Mutating a minibinder against a cyanobacterial aspartic protease

The target is a clan AA aspartic protease from Cyanobacteriota.

Target sequence: MIHGVVNLRREATLSLVVGNYSSGQREFINTVIDTGFDGFLSLPSEIITRLGLPWTISNPATLGDGSEVLFDFYTATVIWDGQYREVDIAASETEPLLGMAMLYGYRLQVDNVEGGIVEIKAL

Starting binder sequence: NNNNPGVDAPPILKFLQDAHKDLMAMLAKAKAVRKESDKKEAYIRRLKAEIRITERAIAVVKEEIAAQ

Computed backbone of the complex, before any changes:
């Protein structure tokens, strides 16, 4: 069971370890869950550079407003649901976002109040 | 398996164990803060959740190593 919290800005949030398996660089990163984002995770370039994440490809991704934009993608290791996963990172200068690809196969439940529980459970 | 095929897991195990150590140190520091706040409580909750997830990932990797 993965847990997050609704913040003061009424955003469902989740924190997780994101890292570079090859270098051992890692950070505990707070993300906003964005069901309008179809990727795994987006990170600003500062974090991508700090972690030394390897570039993989430029590809389109869908933003929360439905628009489609070309993004540079990188590869990172995350610790997710009792396992490690290698996932694609979209480079974006917004706050870190956690998208529908990360949540695929999970139920997202949000008690949508300040300090409310966010639960993510395998289906 | 979530592992890279053909790689014994010592490097990934070290990555997970180091992440666990970092999270435990962060938790200890957060608990030592005397001032109570909703931000402190939320941060501690996030740390505890990721610690539990990391411990499970470590256990899975150790089991995979032992099976080789």
């Amino acid at each position: 069971m993965i847990h997050g919290v609704v913040n003061l800005r009424r955003e469902a949030t989740l924190s997780l370890v994101v890292g570079n398996y090859s270098s051992g660089q890692r950070e505990f990163i707070n993300t906003v869950i964005d069901t309008g984002f179809d990727g795994f995770l987006s990170l600003p370039s500062e974090i991508i550079t700090r972690l030394g994440l390897p570039w993989t490809i430029s590809n389109p991704a869908t933003l929360g407003d439905g628009s489609e934009v070309l993004f540079d993608f990188y590869t990172a290791t995350v610790i997710w649901d009792g396992q490690y996963r290698e996932v694609d990172i979209a480079a974006s200068e917004t706050e870190p976002l956690l998208g529908m690809a990360m949540l695929y196969g999970y139920r997202l439940q949000v008690d949508n109040v300040e300090g409310g529980i966010v639960e993510i459970k395998a289906l | 398996n979530n592992n890279n095929p053909g790689v014994d897991a010592p490097p990934i195990l070290k990555f997970l164990q180091d992440a666990h150590k970092d999270l435990m140190a962060m938790l200890a520091k957060a608990k030592a803060v005397r001032k109570e706040s909703d931000k402190k409580e939320a941060y501690i909750r996030r740390l505890k959740a990721e610690i539990r997830i990391t411990e499970r990932a470590i256990a899975v990797v150790k089991e995979e190593i032992a099976a080789q």

All structures here, and all judgments of whether a mutation strengthens, weakens or maintains binding, are computed rather than measured.

What happens with N3->V, in the binder's N-terminal loop?

Prediction: Computed binding is essentially unchanged, and the starting design stays. Neither asparagine nor valine makes lasting contact with the target. Elsewhere, binder A57 loses a backbone hydrogen bond to target G82 and binder V61 leaves target Y84, at no apparent cost.

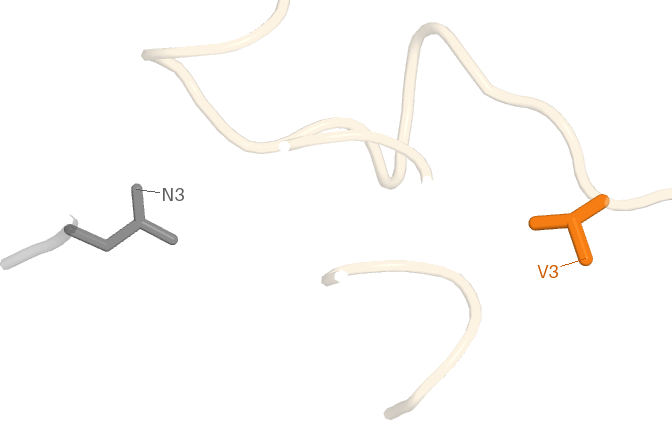
N3->V, with the old binder overlaid on the new pose and no target residue near enough to draw; close-ups show old side chains in gray, new ones in orange and target residues in blue. The close-ups each come from a single predicted structure, whose polar contacts are dashed; the text goes by what most predictions agree on, which may be fewer bonds.

How does L23->F fare, in the binder's first helix?

Prediction: The modelled binding is far weaker. Leucine rests against target V17 and F28, whereas the variant cannot be placed reliably on the target. Both side chains are hydrophobic, so the likely trouble is the size and rigidity of the ring.

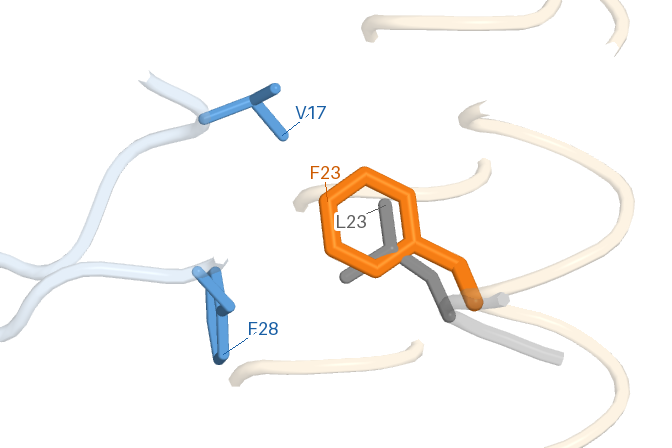
L23->F with target V17 and F28.

What about A19->L, one turn earlier?

Prediction: This variant is expected to bind much more weakly. Alanine just grazes target V17, R26 and I79, and with leucine no convincing complex forms. Light contact need not mean spare room: a methyl group may be what lets the helix lie close to the target's strands.

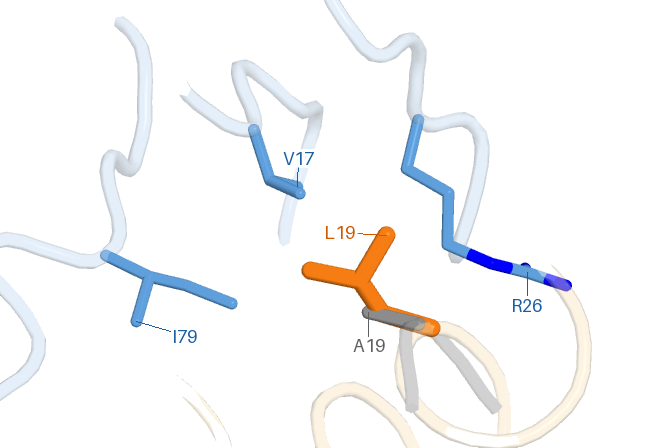
A19->L, overlaid on the earlier pose, with target V17, R26 and I79.

In the binder's second helix, what does R46->N do?

Prediction: Predicted binding is stronger, making this the best design so far. Arginine lies against target S15 and hydrogen-bonds to it, while asparagine only brushes target H3, G4, V5 and F28. Binder L16 also gains contact with target Y84. The local contacts do not readily explain the improvement, though a shorter, uncharged side chain may sit more easily against these strands.

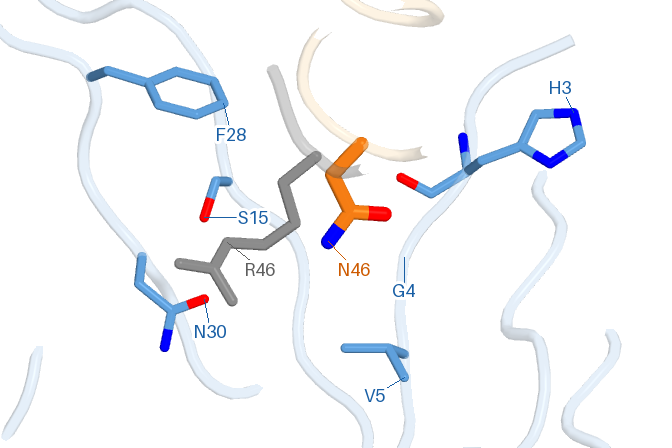
R46->N with target H3, G4, V5, S15 and F28.

With N46 carried forward, what comes of combining I12->V, F15->I and D22->G in the first helix?

Prediction: Together they leave predicted binding far weaker. Beforehand, binder I12 touches target Y21 and Y84, binder F15 spreads over target G19, N20, Y21, R26 and T77, and binder D22 forms a salt bridge with target R26. The variant trims two hydrophobic side chains, removes a charge and has no dependable bound position. The loss cannot be assigned to any one mutation.

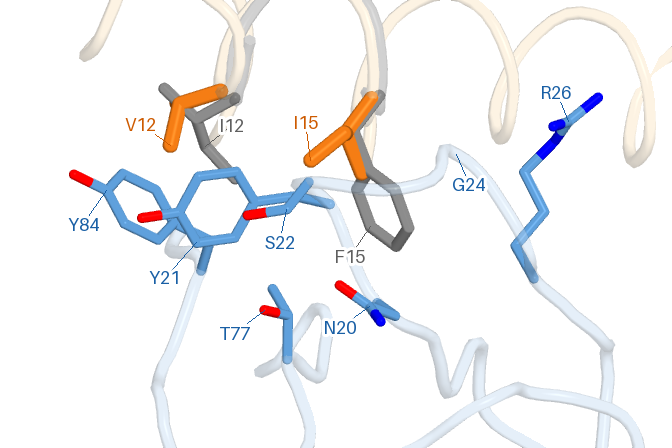
F15->I and I12->V, overlaid on the earlier pose, with target residues including Y21, R26, T77 and Y84.

Returning to binder position 19, what is the effect of A19->Y?

Prediction: Much weaker binding is computed. In the best design so far, the alanine sits against target V17, and with tyrosine the binder's placement becomes uncertain. An aliphatic and an aromatic replacement have now both fared badly, which suggests that bulk is the problem.

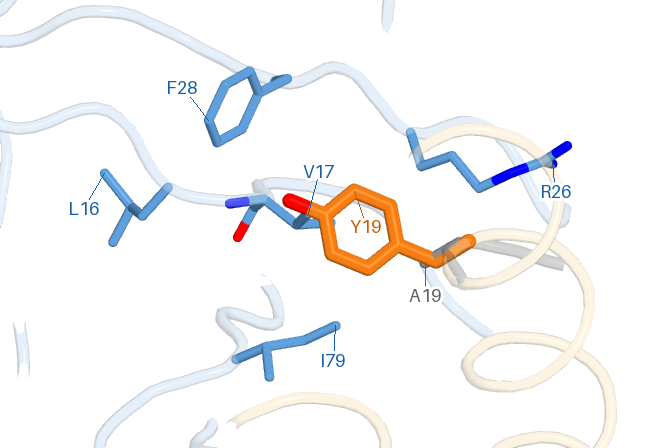
A19->Y, overlaid on the earlier pose, with target L16, V17, R26, F28 and I79.

What follows from I12->M, early in the first helix?

Prediction: Modelled binding strengthens, and M12 is carried forward. Methionine keeps isoleucine's contacts with target Y21 and Y84 and also reaches target T77. Its longer, unbranched chain probably adapts better to this aromatic patch. Neighboring residues gain too: binder V7 meets target Y84, binder D8 makes a backbone hydrogen bond to target Y21, and binder F15 touches target G24.

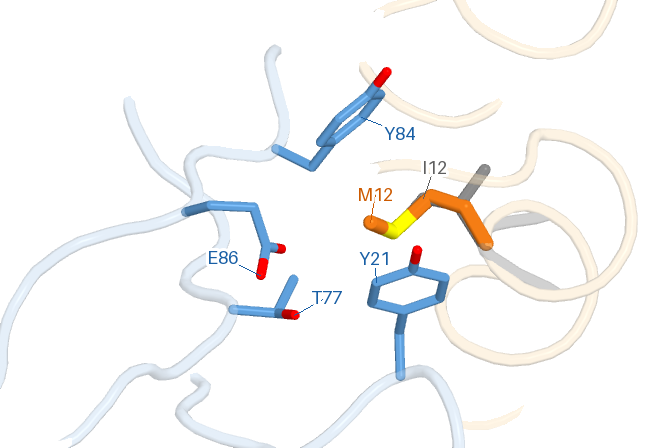
I12->M with target Y21, T77, Y84 and E86.

How does the design respond to A49->S, in the second helix?

Prediction: There is little change in predicted binding, so alanine stays. Its contact with target H3 gives way to hydrogen bonds from serine to the backbone of target M1 and H3, and binder A19 settles against target V17. Polar groups must shed water to bond with each other, which may cancel the benefit.

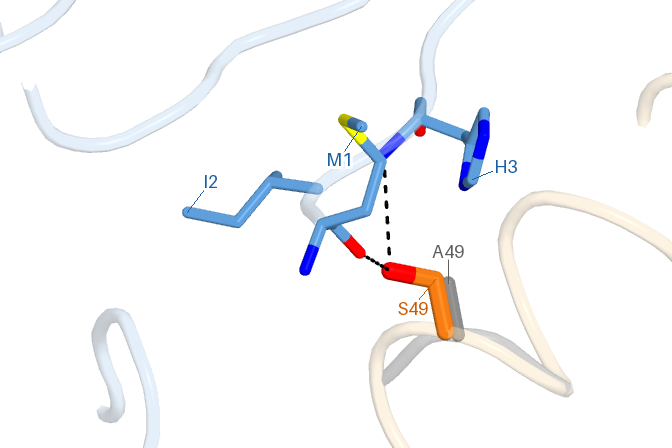
A49->S with target M1, I2 and H3.

Back in the binder's N-terminal loop, what about V7->Y?

Prediction: Binding is predicted to be weaker, and valine is retained. Valine touches both Y21 and Y84 of the target, but tyrosine touches only Y84, and the backbone hydrogen bond from binder D8 to target Y21 disappears. The larger side chain may shift the loop away from that part of the target.

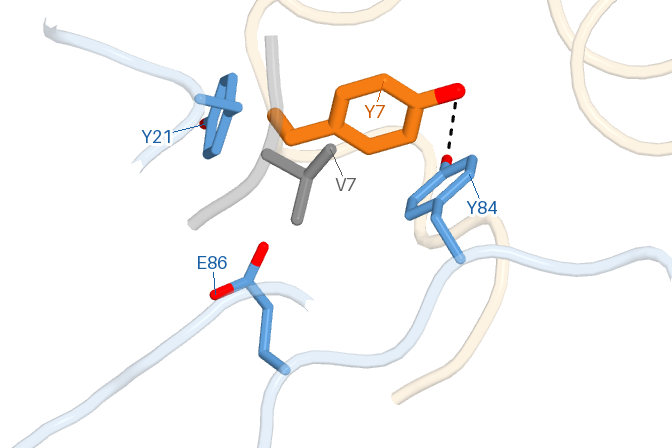
V7->Y with target Y21, Y84 and E86.

What should we expect of D18->T, midway along the first helix?

Prediction: Computed binding weakens sharply. Aspartate lies against target R26, while the threonine variant finds no well-defined way to dock. Losing a negative charge beside the arginine is one plausible cause. Another is that threonine, branched at its beta carbon, is not well suited to a helix.

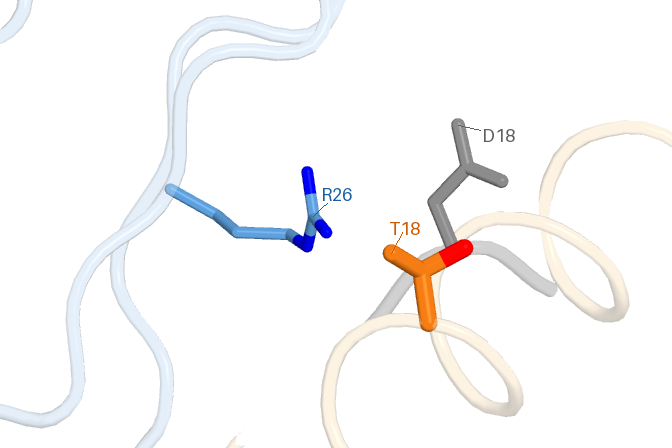
D18->T with target R26.

Near the end of the second helix, how does E64->W fare?

Prediction: The variant has far weaker predicted binding. Glutamate makes glancing contact with target Y84, and tryptophan finds no consistent partner. Binder M12, F15 and A42 lose contact with target T77, N20 and V5, respectively, and binder D38 comes near the similarly charged target E114. These scattered changes may outweigh two gains: contact between binder N46 and target F28, and a salt bridge between binder R56 and target D81. The contacts at position 64 alone do not explain so large a loss.

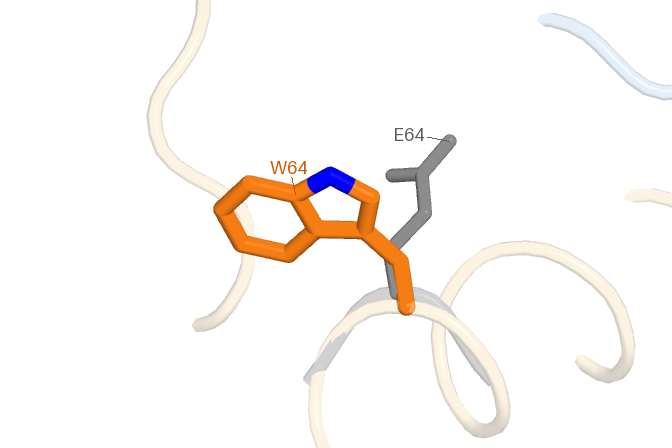
E64->W, with the old binder overlaid on the new pose and no target residue near enough to draw.

What does F15->V do, in the first helix?

Prediction: Expected binding is much weaker. Phenylalanine covers target G19, N20, Y21, G24, R26 and T77, whereas valine yields no trustworthy model of the complex. Glycines leave the target's backbone exposed for a flat ring to lie on, and a short, branched side chain probably cannot span that surface.

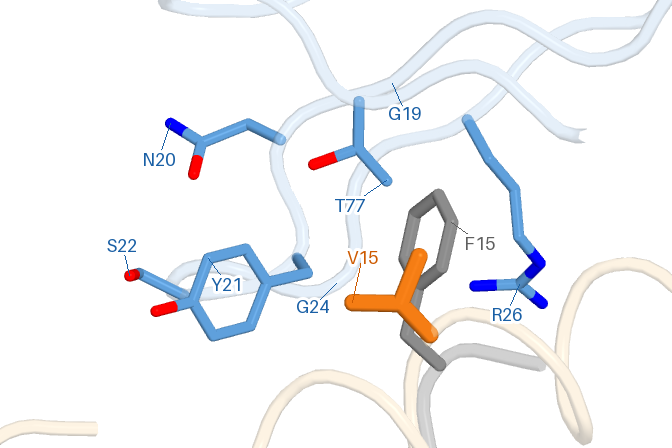
F15->V, overlaid on the earlier pose, with target G19, N20, Y21, G24, R26 and T77.

And D22->R, two turns further along?

Prediction: This mutation greatly weakens modelled binding. Aspartate forms the salt bridge with target R26, and the arginine variant has no reliable placement. Reversing the charge would put two positive side chains together, presumably turning attraction into repulsion.

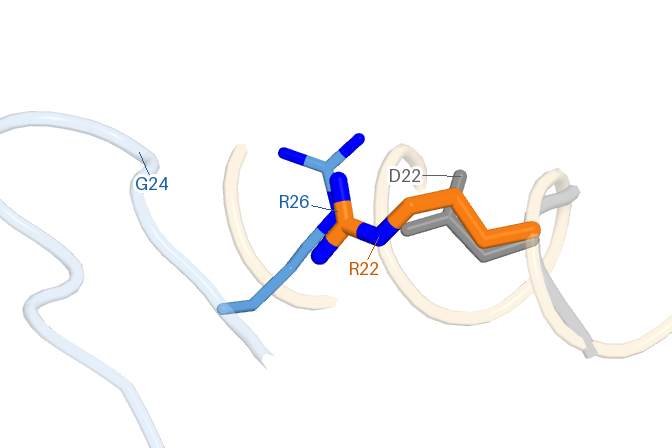
D22->R, overlaid on the earlier pose, with target G24 and R26.

Revisiting position 46 in the second helix, what comes of N46->I?

Prediction: Stronger binding is predicted, and I46 joins M12 in the best design so far. By this stage the asparagine touches target S15 and hydrogen-bonds to the backbone of target H3 and S15. Isoleucine instead nestles against target G4 and V5. Binder A19 gains contact with target V17, although binder A42 leaves target V5, and binder E50 loses its contact with target L16 and its hydrogen bond to the target V17 backbone. Isoleucine thus outperforms asparagine, which outperforms arginine, suggesting that compact nonpolar packing is worth more here than hydrogen bonding.

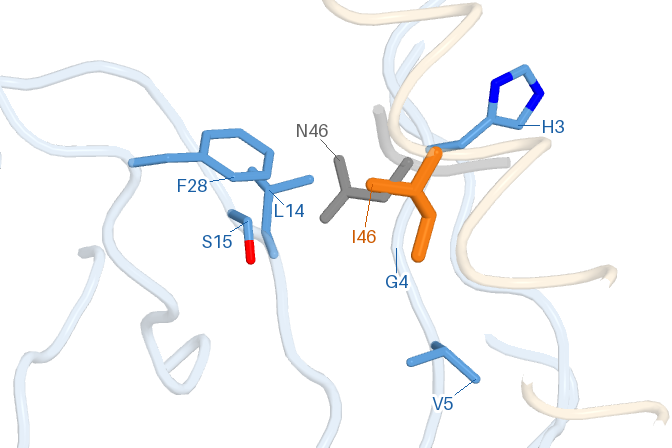
N46->I with target H3, G4, V5, S15 and F28.

What happens when N4->R in the loop, A9->L in the first helix and I53->S in the second arrive together?

Prediction: Computed binding is stronger, and all three are kept. At binder position 4, asparagine's contact with target Y84 is replaced by arginine lying along target E86 and hydrogen-bonding to its backbone, which puts a positive side chain near an acidic residue. Binder L9 skims target Y84, where alanine has no lasting contact. At position 53, isoleucine's packing against target I2 and D81 becomes hydrogen bonding from serine to the backbone of target D81 and G82, a loop that a small hydroxyl-bearing side chain can approach closely.

In addition, binder I46 reaches target F28, and binder E50 touches target V17 and recovers the hydrogen bond to its backbone. No variant separates the three mutations, so the credit belongs to the set.

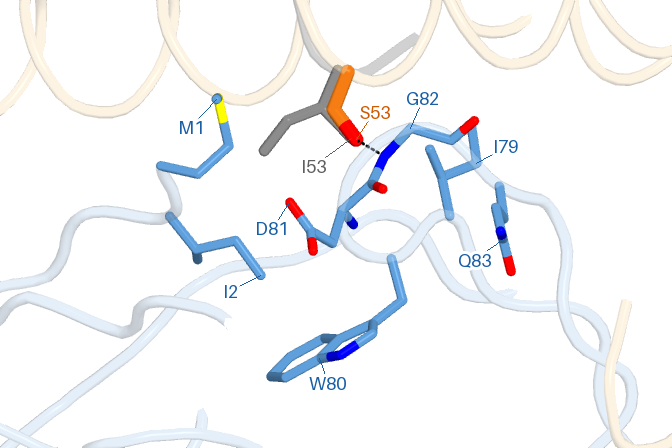
I53->S with target residues including I2, W80, D81 and G82.

On this background, how does F15->W fare in the first helix?

Prediction: Predicted binding holds about level, and phenylalanine stays. Tryptophan covers the same target residues, extends to target V17 and I79, and hydrogen-bonds to the backbone of target Q25, while binder V7 loses target Y21. Taken with the valine result, this suggests that an aromatic ring matters here but that enlarging it adds little.

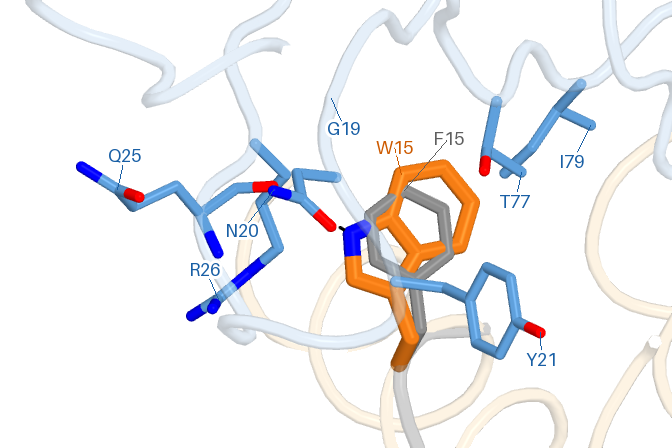
F15->W with target residues including Y21, Q25, R26, T77 and I79.

What is the effect of A49->N, in the second helix?

Prediction: Modelled binding is much the same, so the mutation is not adopted. Asparagine trades alanine's contact with target H3 for a hydrogen bond to the backbone of target M1. Binder R4 and I46 lose their packing against target E86 and H3, respectively. As with serine, a new hydrogen bond from this position brings no evident advantage.

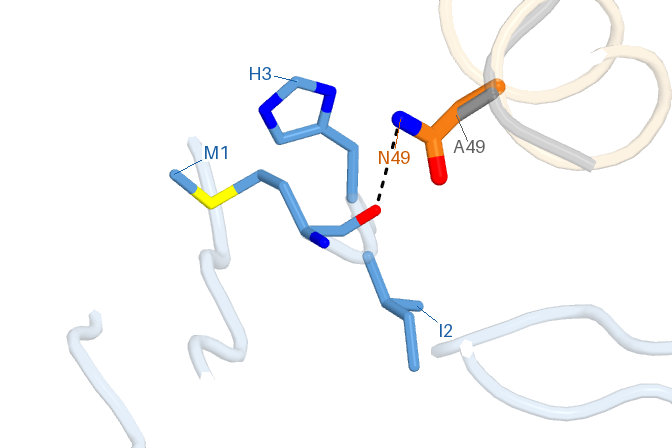
A49->N with target M1, I2 and H3.

What about P11->Y in the first helix, together with S53->K and V60->S in the second?

Prediction: The combination is computed to bind far more weakly. Before the change, binder P11 rests on target Y21, binder S53 bonds to the backbone of target D81 and G82, and binder V60 lightly touches target G82. Afterward, no bound arrangement is convincing. Lysine may crowd the loop that serine fits, or tyrosine may disturb the start of the helix, but the effects cannot be separated.

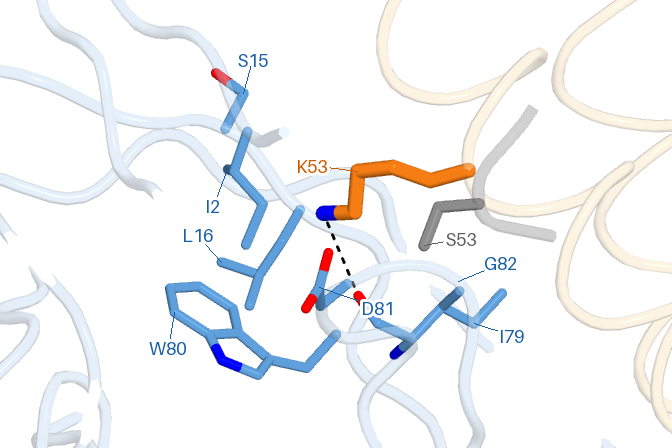
S53->K with target residues including I2, I79, W80, D81 and G82.

The best design overall carries N4->R, A9->L, I12->M, R46->I and I53->S, and its predicted binding is far stronger than that of the start, with a confidently modelled interface.

Final binder sequence: NNNRPGVDLPPMLKFLQDAHKDLMAMLAKAKAVRKESDKKEAYIRILKAEIRSTERAIAVVKEEIAAQ

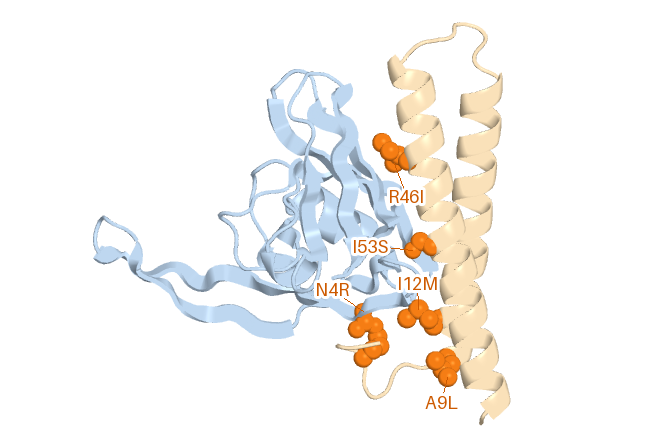
The final complex, with the target in pale blue, the binder in pale orange and the side chains that differ from the start as orange spheres.

What, then, does this target want from a binder? Along the first helix, the predictions favor a flexible hydrophobic side chain at position 12, reaching target Y21, T77 and Y84, and an aromatic ring at 15. They favor keeping the aspartates at 18 and 22 beside target R26, a small alanine at 19 against target V17, and leucine at 23 against target V17 and F28.

On the second helix, they favor a compact hydrophobic residue at 46, facing target G4 and V5, while position 49 accepts alanine, serine or asparagine. In the binder's loop, valine is preferred to tyrosine at 7. Serine at 53 and arginine at 4, both bonding to the target's backbone, are supported only as a set with leucine at 9.

The predictions argue against extra bulk at binder positions 19 and 23, losing the ring at 15, removing or reversing the negative charges near target R26, and tryptophan at 64. Extra contacts and hydrogen bonds do not by themselves ensure stronger predicted binding, which seems to depend more on matching each side chain's size, shape and charge to the patch it faces.